User: The target is putative replication factor A protein 3 from Hamiltosporidium magnivora.

Target sequence: MFINKDSLKNHINETVQIIGKVSRIEPPLIFLNTPEGDIKVTFVNLHKYTKSYICVTGKVQQDLTIQEIHVDHMGDNFDVEVYERIDK

Starting minibinder: MRVEEKIRPGKRMFIFYLPKKDNPNEESPVAPDLAGLSKNEVIAILKKMKAKTREEQIEALKKLKKIVLSQ

Structure prediction before any mutation:
């Protein structure tokens, strides 16, 4: 299920999908920028993350960070305008 | 509009490629939340819409989303 930052507290211990732009990398954390703010992701493997859009599939932790299970790179051309228009 | 299906742990993900706003000869990906639809359902619905322009394709994706939300 794709969720936003405001819904994280409702999905603790659940596997979710979040799309955001990598804004900052502070190992072992990646910060994903979303319209609701930044979401912290504990990555498993640093795959030369760039400041681009990614989709993280991961488990929501009690502290509202996401433990990475899988990452899909959406690229620099990700259509954020359309994504926001549809997801509202 | 081109669509890819990706299987993830316990989840299905769809990536749609639309013509770019500023350069219609290039494509930009989007991944709307369509949990609850199968690939066959997505393709069948898109075929009926016959969307060719970027705006028509956005409306087609919105209709897909409405179907998901009505479930």
């Amino acid at each position: 299920m794709f969720i936003n930052k405001d819904s994280l507290k409702n999905h603790i211990n659940e596997t979710v999908q979040i799309i955001g732009k990598v804004s900052r990398i502070e190992p072992p954390l990646i910060f994903l920028n979303t319209p609701e703010g930044d979401i912290k992701v504990t990555f498993v493997n640093l795959h030369k993350y760039t400041k681009s859009y990614i989709c993280v599939t991961g488990k929501v932790q009690q502290d509202l960070t996401i433990q990475e299970i899988h990452v899909d790179h959406m690229g620099d051309n990700f259509d954020v305008e359309v994504y926001e228009r549809i997801d509202k | 509009m081109r669509v890819e299906e990706k299987i993830r742990p316990g989840k299905r993900m769809f990536i749609f490629y639309l013509p770019k706003k500023d350069n219609p000869n290039e494509e930009s990906p989007v991944a709307p939340d369509l949990a609850g639809l199968s690939k066959n359902e997505v393709i069948a619905i898109l075929k009926k819409m016959k969307a060719k322009t970027r705006e028509e394709q956005i409306e087609a994706l919105k209709k897909l989303k409405k179907i998901v939300l009505s479930q």

Expert: All structures and binding outcomes here come from computed models of the complex, not from measurements.

User: What does K65L do in the binder's second helix?

Expert: This candidate is predicted to bind more weakly. K65 lies against the target's I86 and forms a salt bridge with its D87. Leucine cannot make that bridge, but its placement is too uncertain to establish the cause. The starting sequence remains the working design.

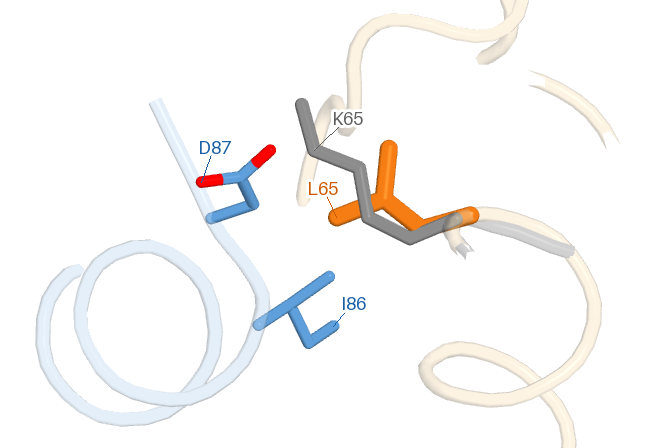
K65L near the target's I86 and D87, with the old side chain gray, the new one orange and target residues blue. These views use one predicted model apiece and draw its polar contacts as dashes; the text follows the consensus of the predictions, so the two can differ.

User: And D33I, in the third strand?

Expert: Predicted affinity increases, so D33I is kept. D33 touches the target's F2 and hydrogen-bonds to its backbone, whereas isoleucine has no consistent partner. Elsewhere, binder A31 reaches target I86, P32 reaches F2, and S28 bonds to the N77 backbone, while P9, K11 and M13 lose some contacts. The benefit may come from the strand settling differently.

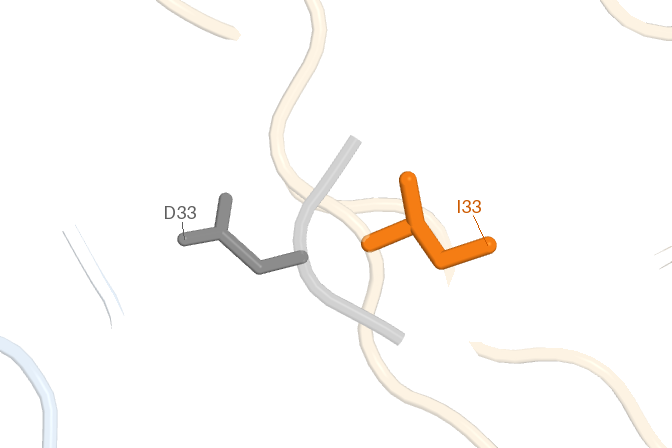
D33I, with the old binder overlaid on the new pose and no target residue near enough to draw.

User: What about K65E?

Expert: Predicted binding is essentially unchanged, and K65 stays. Lysine pairs with the target's D87 and bonds to its backbone; glutamate puts a like charge beside it. The contacts do not explain why this is tolerated.

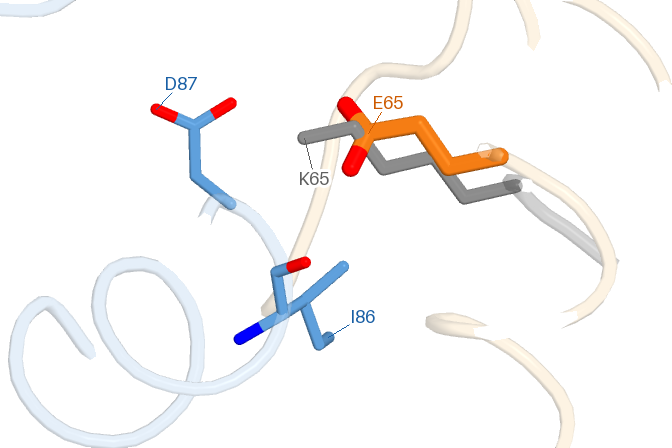
K65E beside target I86 and D87.

User: How does I58M fare in that helix?

Expert: It is a poorer predicted binder. Both side chains rest on the target's V82 and R85, but binder R8 loses its hold on target H70, and binder E59 its salt bridge to R85. Flexible methionine may seat the helix less well.

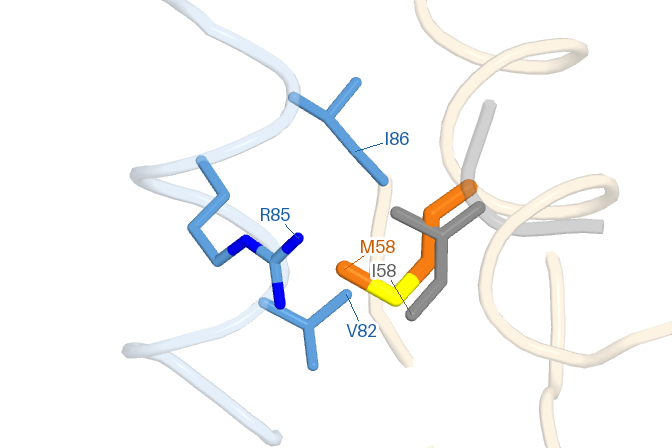
I58M with target V82, R85 and I86.

User: And the neighboring charge reversal, E59K?

Expert: Predicted affinity holds about level, so it is not adopted. E59's salt bridge to the target's R85 disappears and lysine finds no lasting partner, suggesting that this pair contributes little.

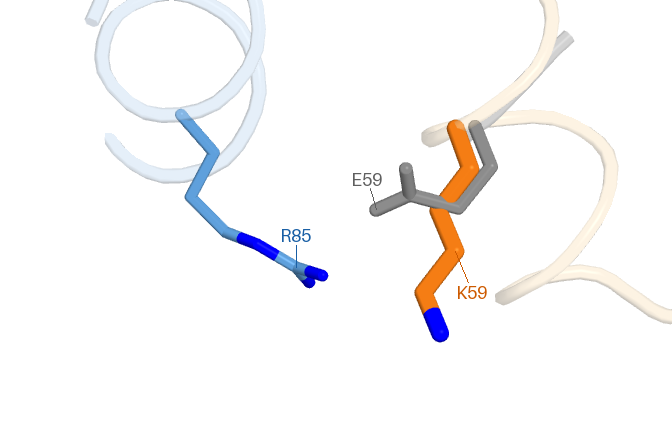
E59K near target R85.

User: What happens with V30R+K62Y?

Expert: The pair is computed to be strongly unfavorable, with no reliable docking. In the working design, strand residue V30 touches the target's V82, and helix residue K62 its R85 and I86. A buried charge or a bulky ring could disturb this patch; their effects cannot be separated.

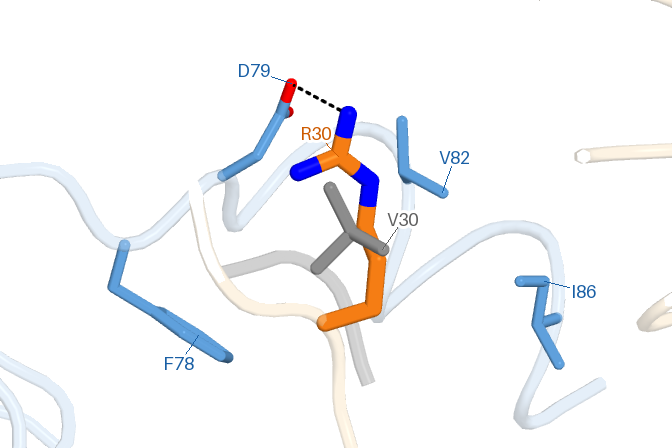
V30R with target F78, D79, V82 and I86.

User: What about L61Q, in the second helix?

Expert: Predicted affinity falls sharply. L61 makes a hydrophobic contact with the target's I86, which a polar amide probably serves poorly, though the candidate's position on the target is uncertain.

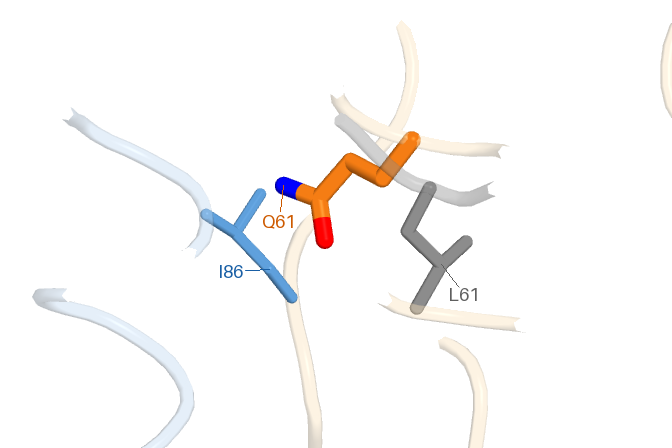
L61Q near target I86, overlaid on the earlier design's pose.

User: And P29Y, in the third strand?

Expert: It is predicted to bind far more weakly, without a dependable pose. P29 nestles against the target's N77 and F78 and shares a backbone hydrogen bond with D79. Tyrosine may be too large for such a close approach.

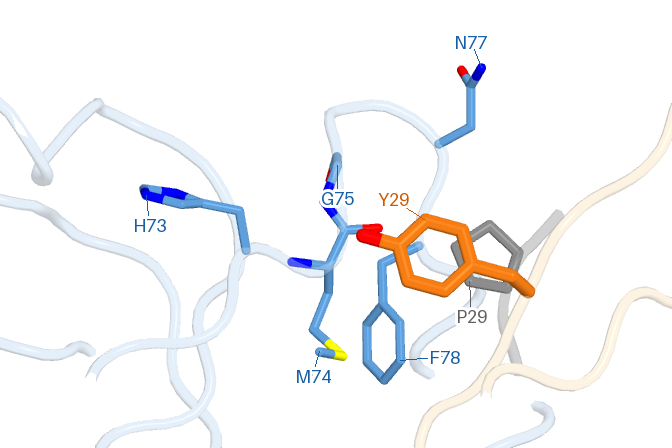
P29Y overlaid on the earlier pose, with target H73, M74, G75, N77 and F78.

User: How about V30W+K65R?

Expert: This is a much poorer predicted binder, and its placement is unresolved. Arginine retains the charge K65 offers the target's D87, while tryptophan greatly enlarges the side chain facing target V82. Crowding is plausible, but neither substitution is isolated.

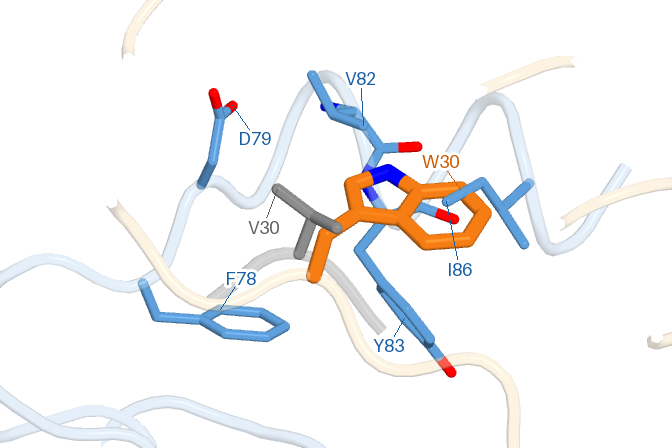
V30W overlaid on the earlier pose, with target F78, D79, V82, Y83 and I86.

User: What does A31P+P32V do to that strand?

Expert: Predicted affinity decreases greatly, and no trustworthy pose emerges. A31 normally touches the target's I86, and P32 sits among its F2, I19 and Y83. Shifting the proline removes a backbone NH at 31 and may reshape the strand, though either change could be responsible.

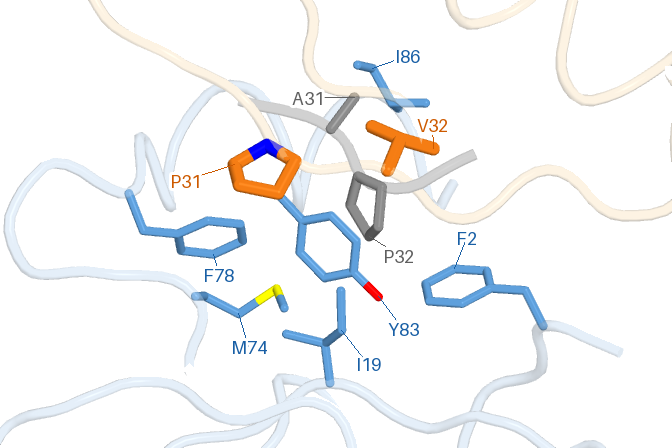
A31P+P32V with target F2, I19, M74, F78, Y83 and I86.

User: And P32Y alone?

Expert: It is computed to be highly unfavorable, again with uncertain docking. Tyrosine has a hydrophobic ring too, so the site formed by the target's F2, I19 and Y83 seems to depend on proline's compact shape or backbone constraint.

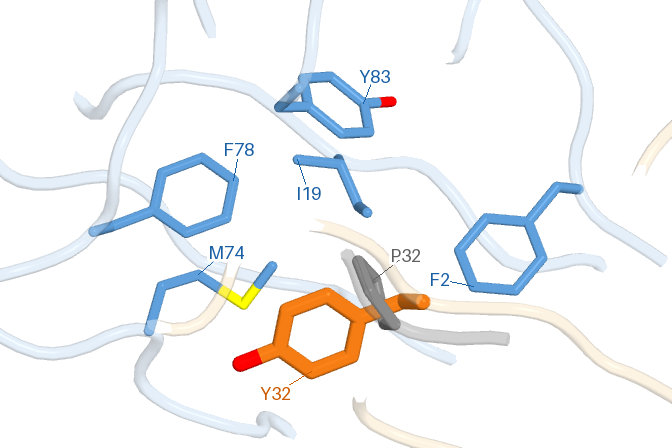
P32Y with target F2, I19, M74, F78 and Y83.

User: What about P9G+L34M?

Expert: This candidate is predicted to bind more tightly and becomes the working design. Loop residue P9 has no regular partner, and glycine only grazes the target's T15 and T57. In the third strand, M34 keeps leucine's contacts with target F2 and Q17 and adds M1. Binder R8 also settles against target D72, and M13 against F2. Loop flexibility, methionine's reach or both may help.

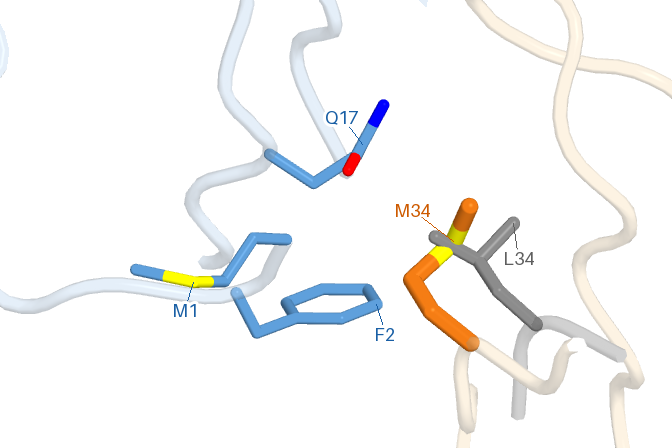
L34M with target M1, F2 and Q17.

User: How does A31V fare?

Expert: Predicted affinity increases substantially, and V31 is carried forward. Alanine touches only the target's I86; valine reaches Y83 too. Its branched side chain suits a strand and probably fills spare hydrophobic space. Binder M13 also gains contact with target D72, while K65 rests less closely on D87.

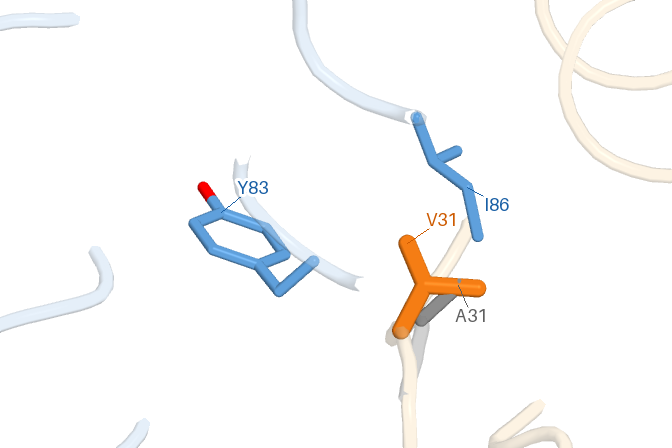
A31V with target Y83 and I86.

User: And K65Q?

Expert: It is predicted to bind much more weakly. K65's salt bridge and backbone hydrogen bond to the target's D87 give way to faint contact with I86 and D87, and binder R8 leaves target T57. Charge alone is an incomplete explanation, since glutamate is tolerated in an earlier working design.

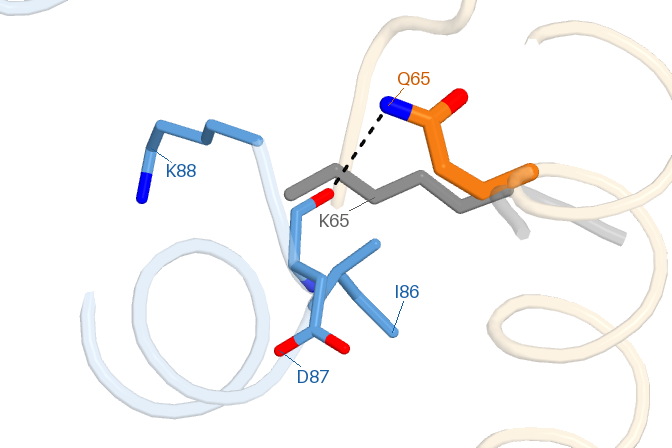
K65Q with target I86, D87 and K88.

User: What about M13Q, in the second strand?

Expert: Predicted affinity drops steeply. M13 lies against the target's F2, C55 and D72, whereas glutamine only brushes these and Q17. The two are similar in length, so methionine's nonpolar character is probably what counts.

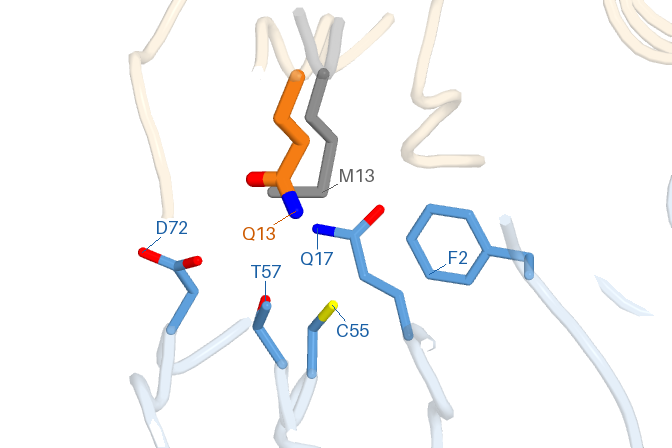
M13Q with target F2, Q17, C55, T57 and D72.

User: What comes of P29V+P32E?

Expert: It is a far poorer predicted binder. V29 keeps the backbone bond to the target's D79 and adds one to N77, but trades contact with F78 for N77. E32 gives up proline's contacts with target F2, I19 and Y83 and approaches the like-charged D87, and binder V31 loses Y83. Lost hydrophobic contact may outweigh new polar contacts, though the blame cannot be apportioned.

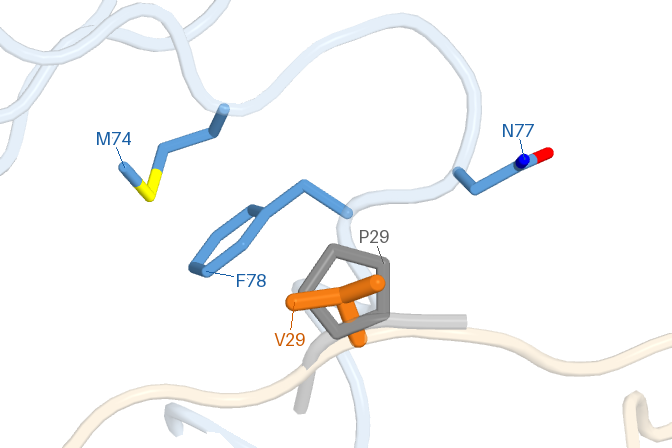
P29V with target M74, N77 and F78.

User: And K62I?

Expert: Predicted binding hardly changes, so K62 stays. Either side chain touches the target's I86, which binder K65 now also reaches. Lysine's hydrocarbon stem apparently suffices.

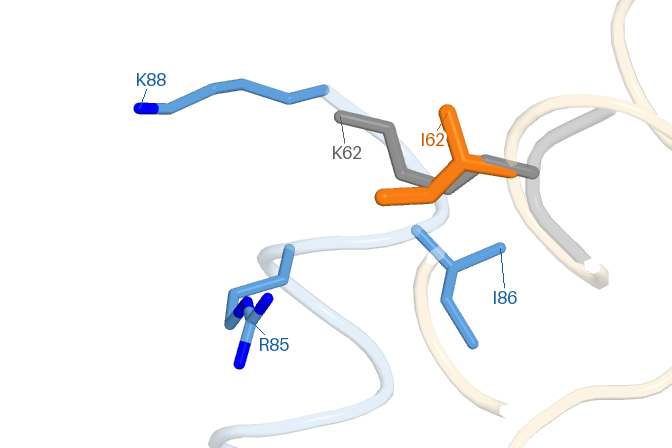
K62I with target R85, I86 and K88.

User: What does R8F do in the first strand?

Expert: It is computed to be very unfavorable. R8 rests on the target's T57, H70 and D72, with a hydrogen bond to H70 and a salt bridge to D72. Phenylalanine can form neither and lies on C55, D72 and M74 instead. Binder K6 also loses its bridge to D72, and M13 and M34 lose contacts. This acidic spot seems to prefer a positive partner.

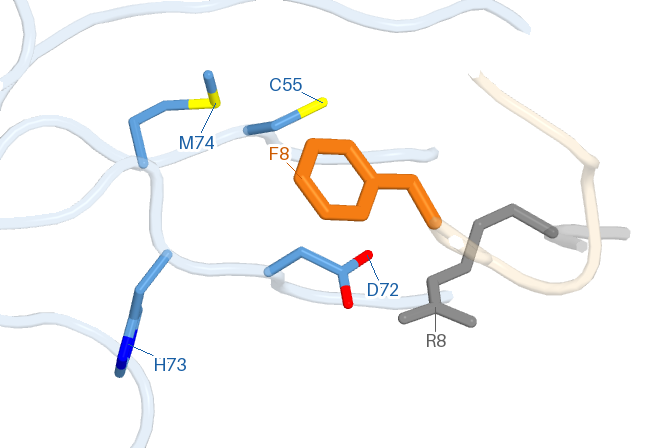
R8F with target C55, D72, H73 and M74, the old binder overlaid on the new pose.

User: And R8Q+V30A?

Expert: Predicted affinity decreases markedly. Q8 touches the target's H70 and D72 and bonds to the C55 backbone, but lacks arginine's salt bridge and H70 hydrogen bond. A30 still touches target V82, while binder P32 trades Y83 for M74. The result fits a need for arginine, although V30A may contribute.

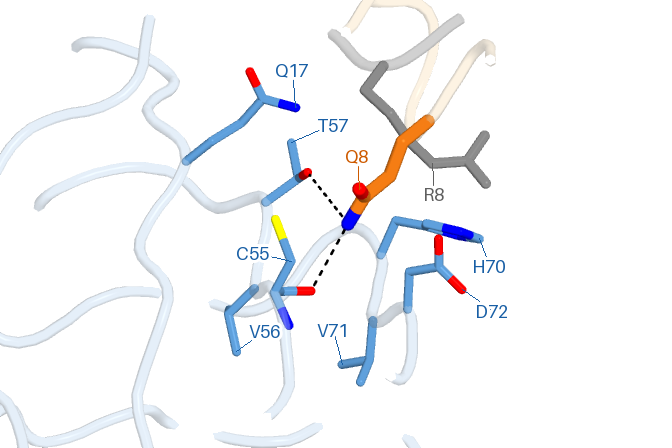
R8Q with target Q17, C55, V56, T57, H70, V71 and D72.

User: Which design comes out best, and what does this target want?

Expert: The best carries P9G+A31V+D33I+L34M. It is a far better predicted binder than the start, with a confidently modelled interface.

Final sequence: MRVEEKIRGGKRMFIFYLPKKDNPNEESPVVPIMAGLSKNEVIAILKKMKAKTREEQIEALKKLKKIVLSQ

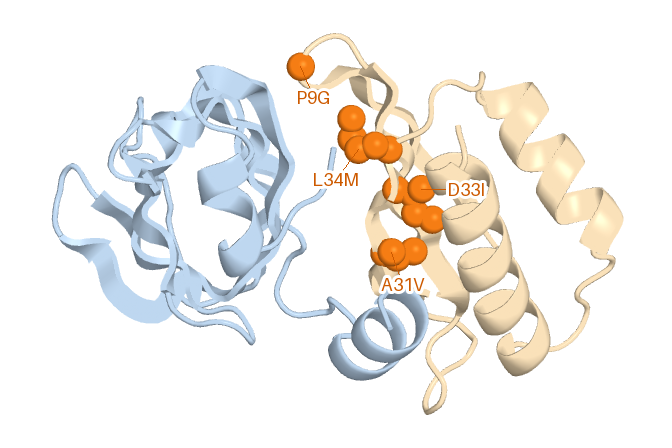
The final complex, with the target pale blue, the binder pale orange and the changed side chains as orange spheres.

The predictions favor compact nonpolar residues along the binder's third strand: P29 against target F78, V30 on V82, V31 on Y83 and I86, and P32 among F2, I19 and Y83. They prefer isoleucine to aspartate at 33, apparently indirectly, and support G9 and M34 only as a pair.

Around that strand, they favor hydrophobic M13 near target F2 and C55, and I58 and L61 against the helix bearing V82 and I86. The best-supported polar anchor is binder R8, facing target H70 and D72. Lysine remains the choice at 65, opposite target D87, though its charge's role is unclear, and positions 59 and 62 tolerate the substitutions tried.

They argue against tyrosine at 29 or 32, glutamine at 13, 61 or 65, leucine at 65, methionine at 58 and replacing R8. Bulky residues at 30 also look risky, though they appear only alongside other changes.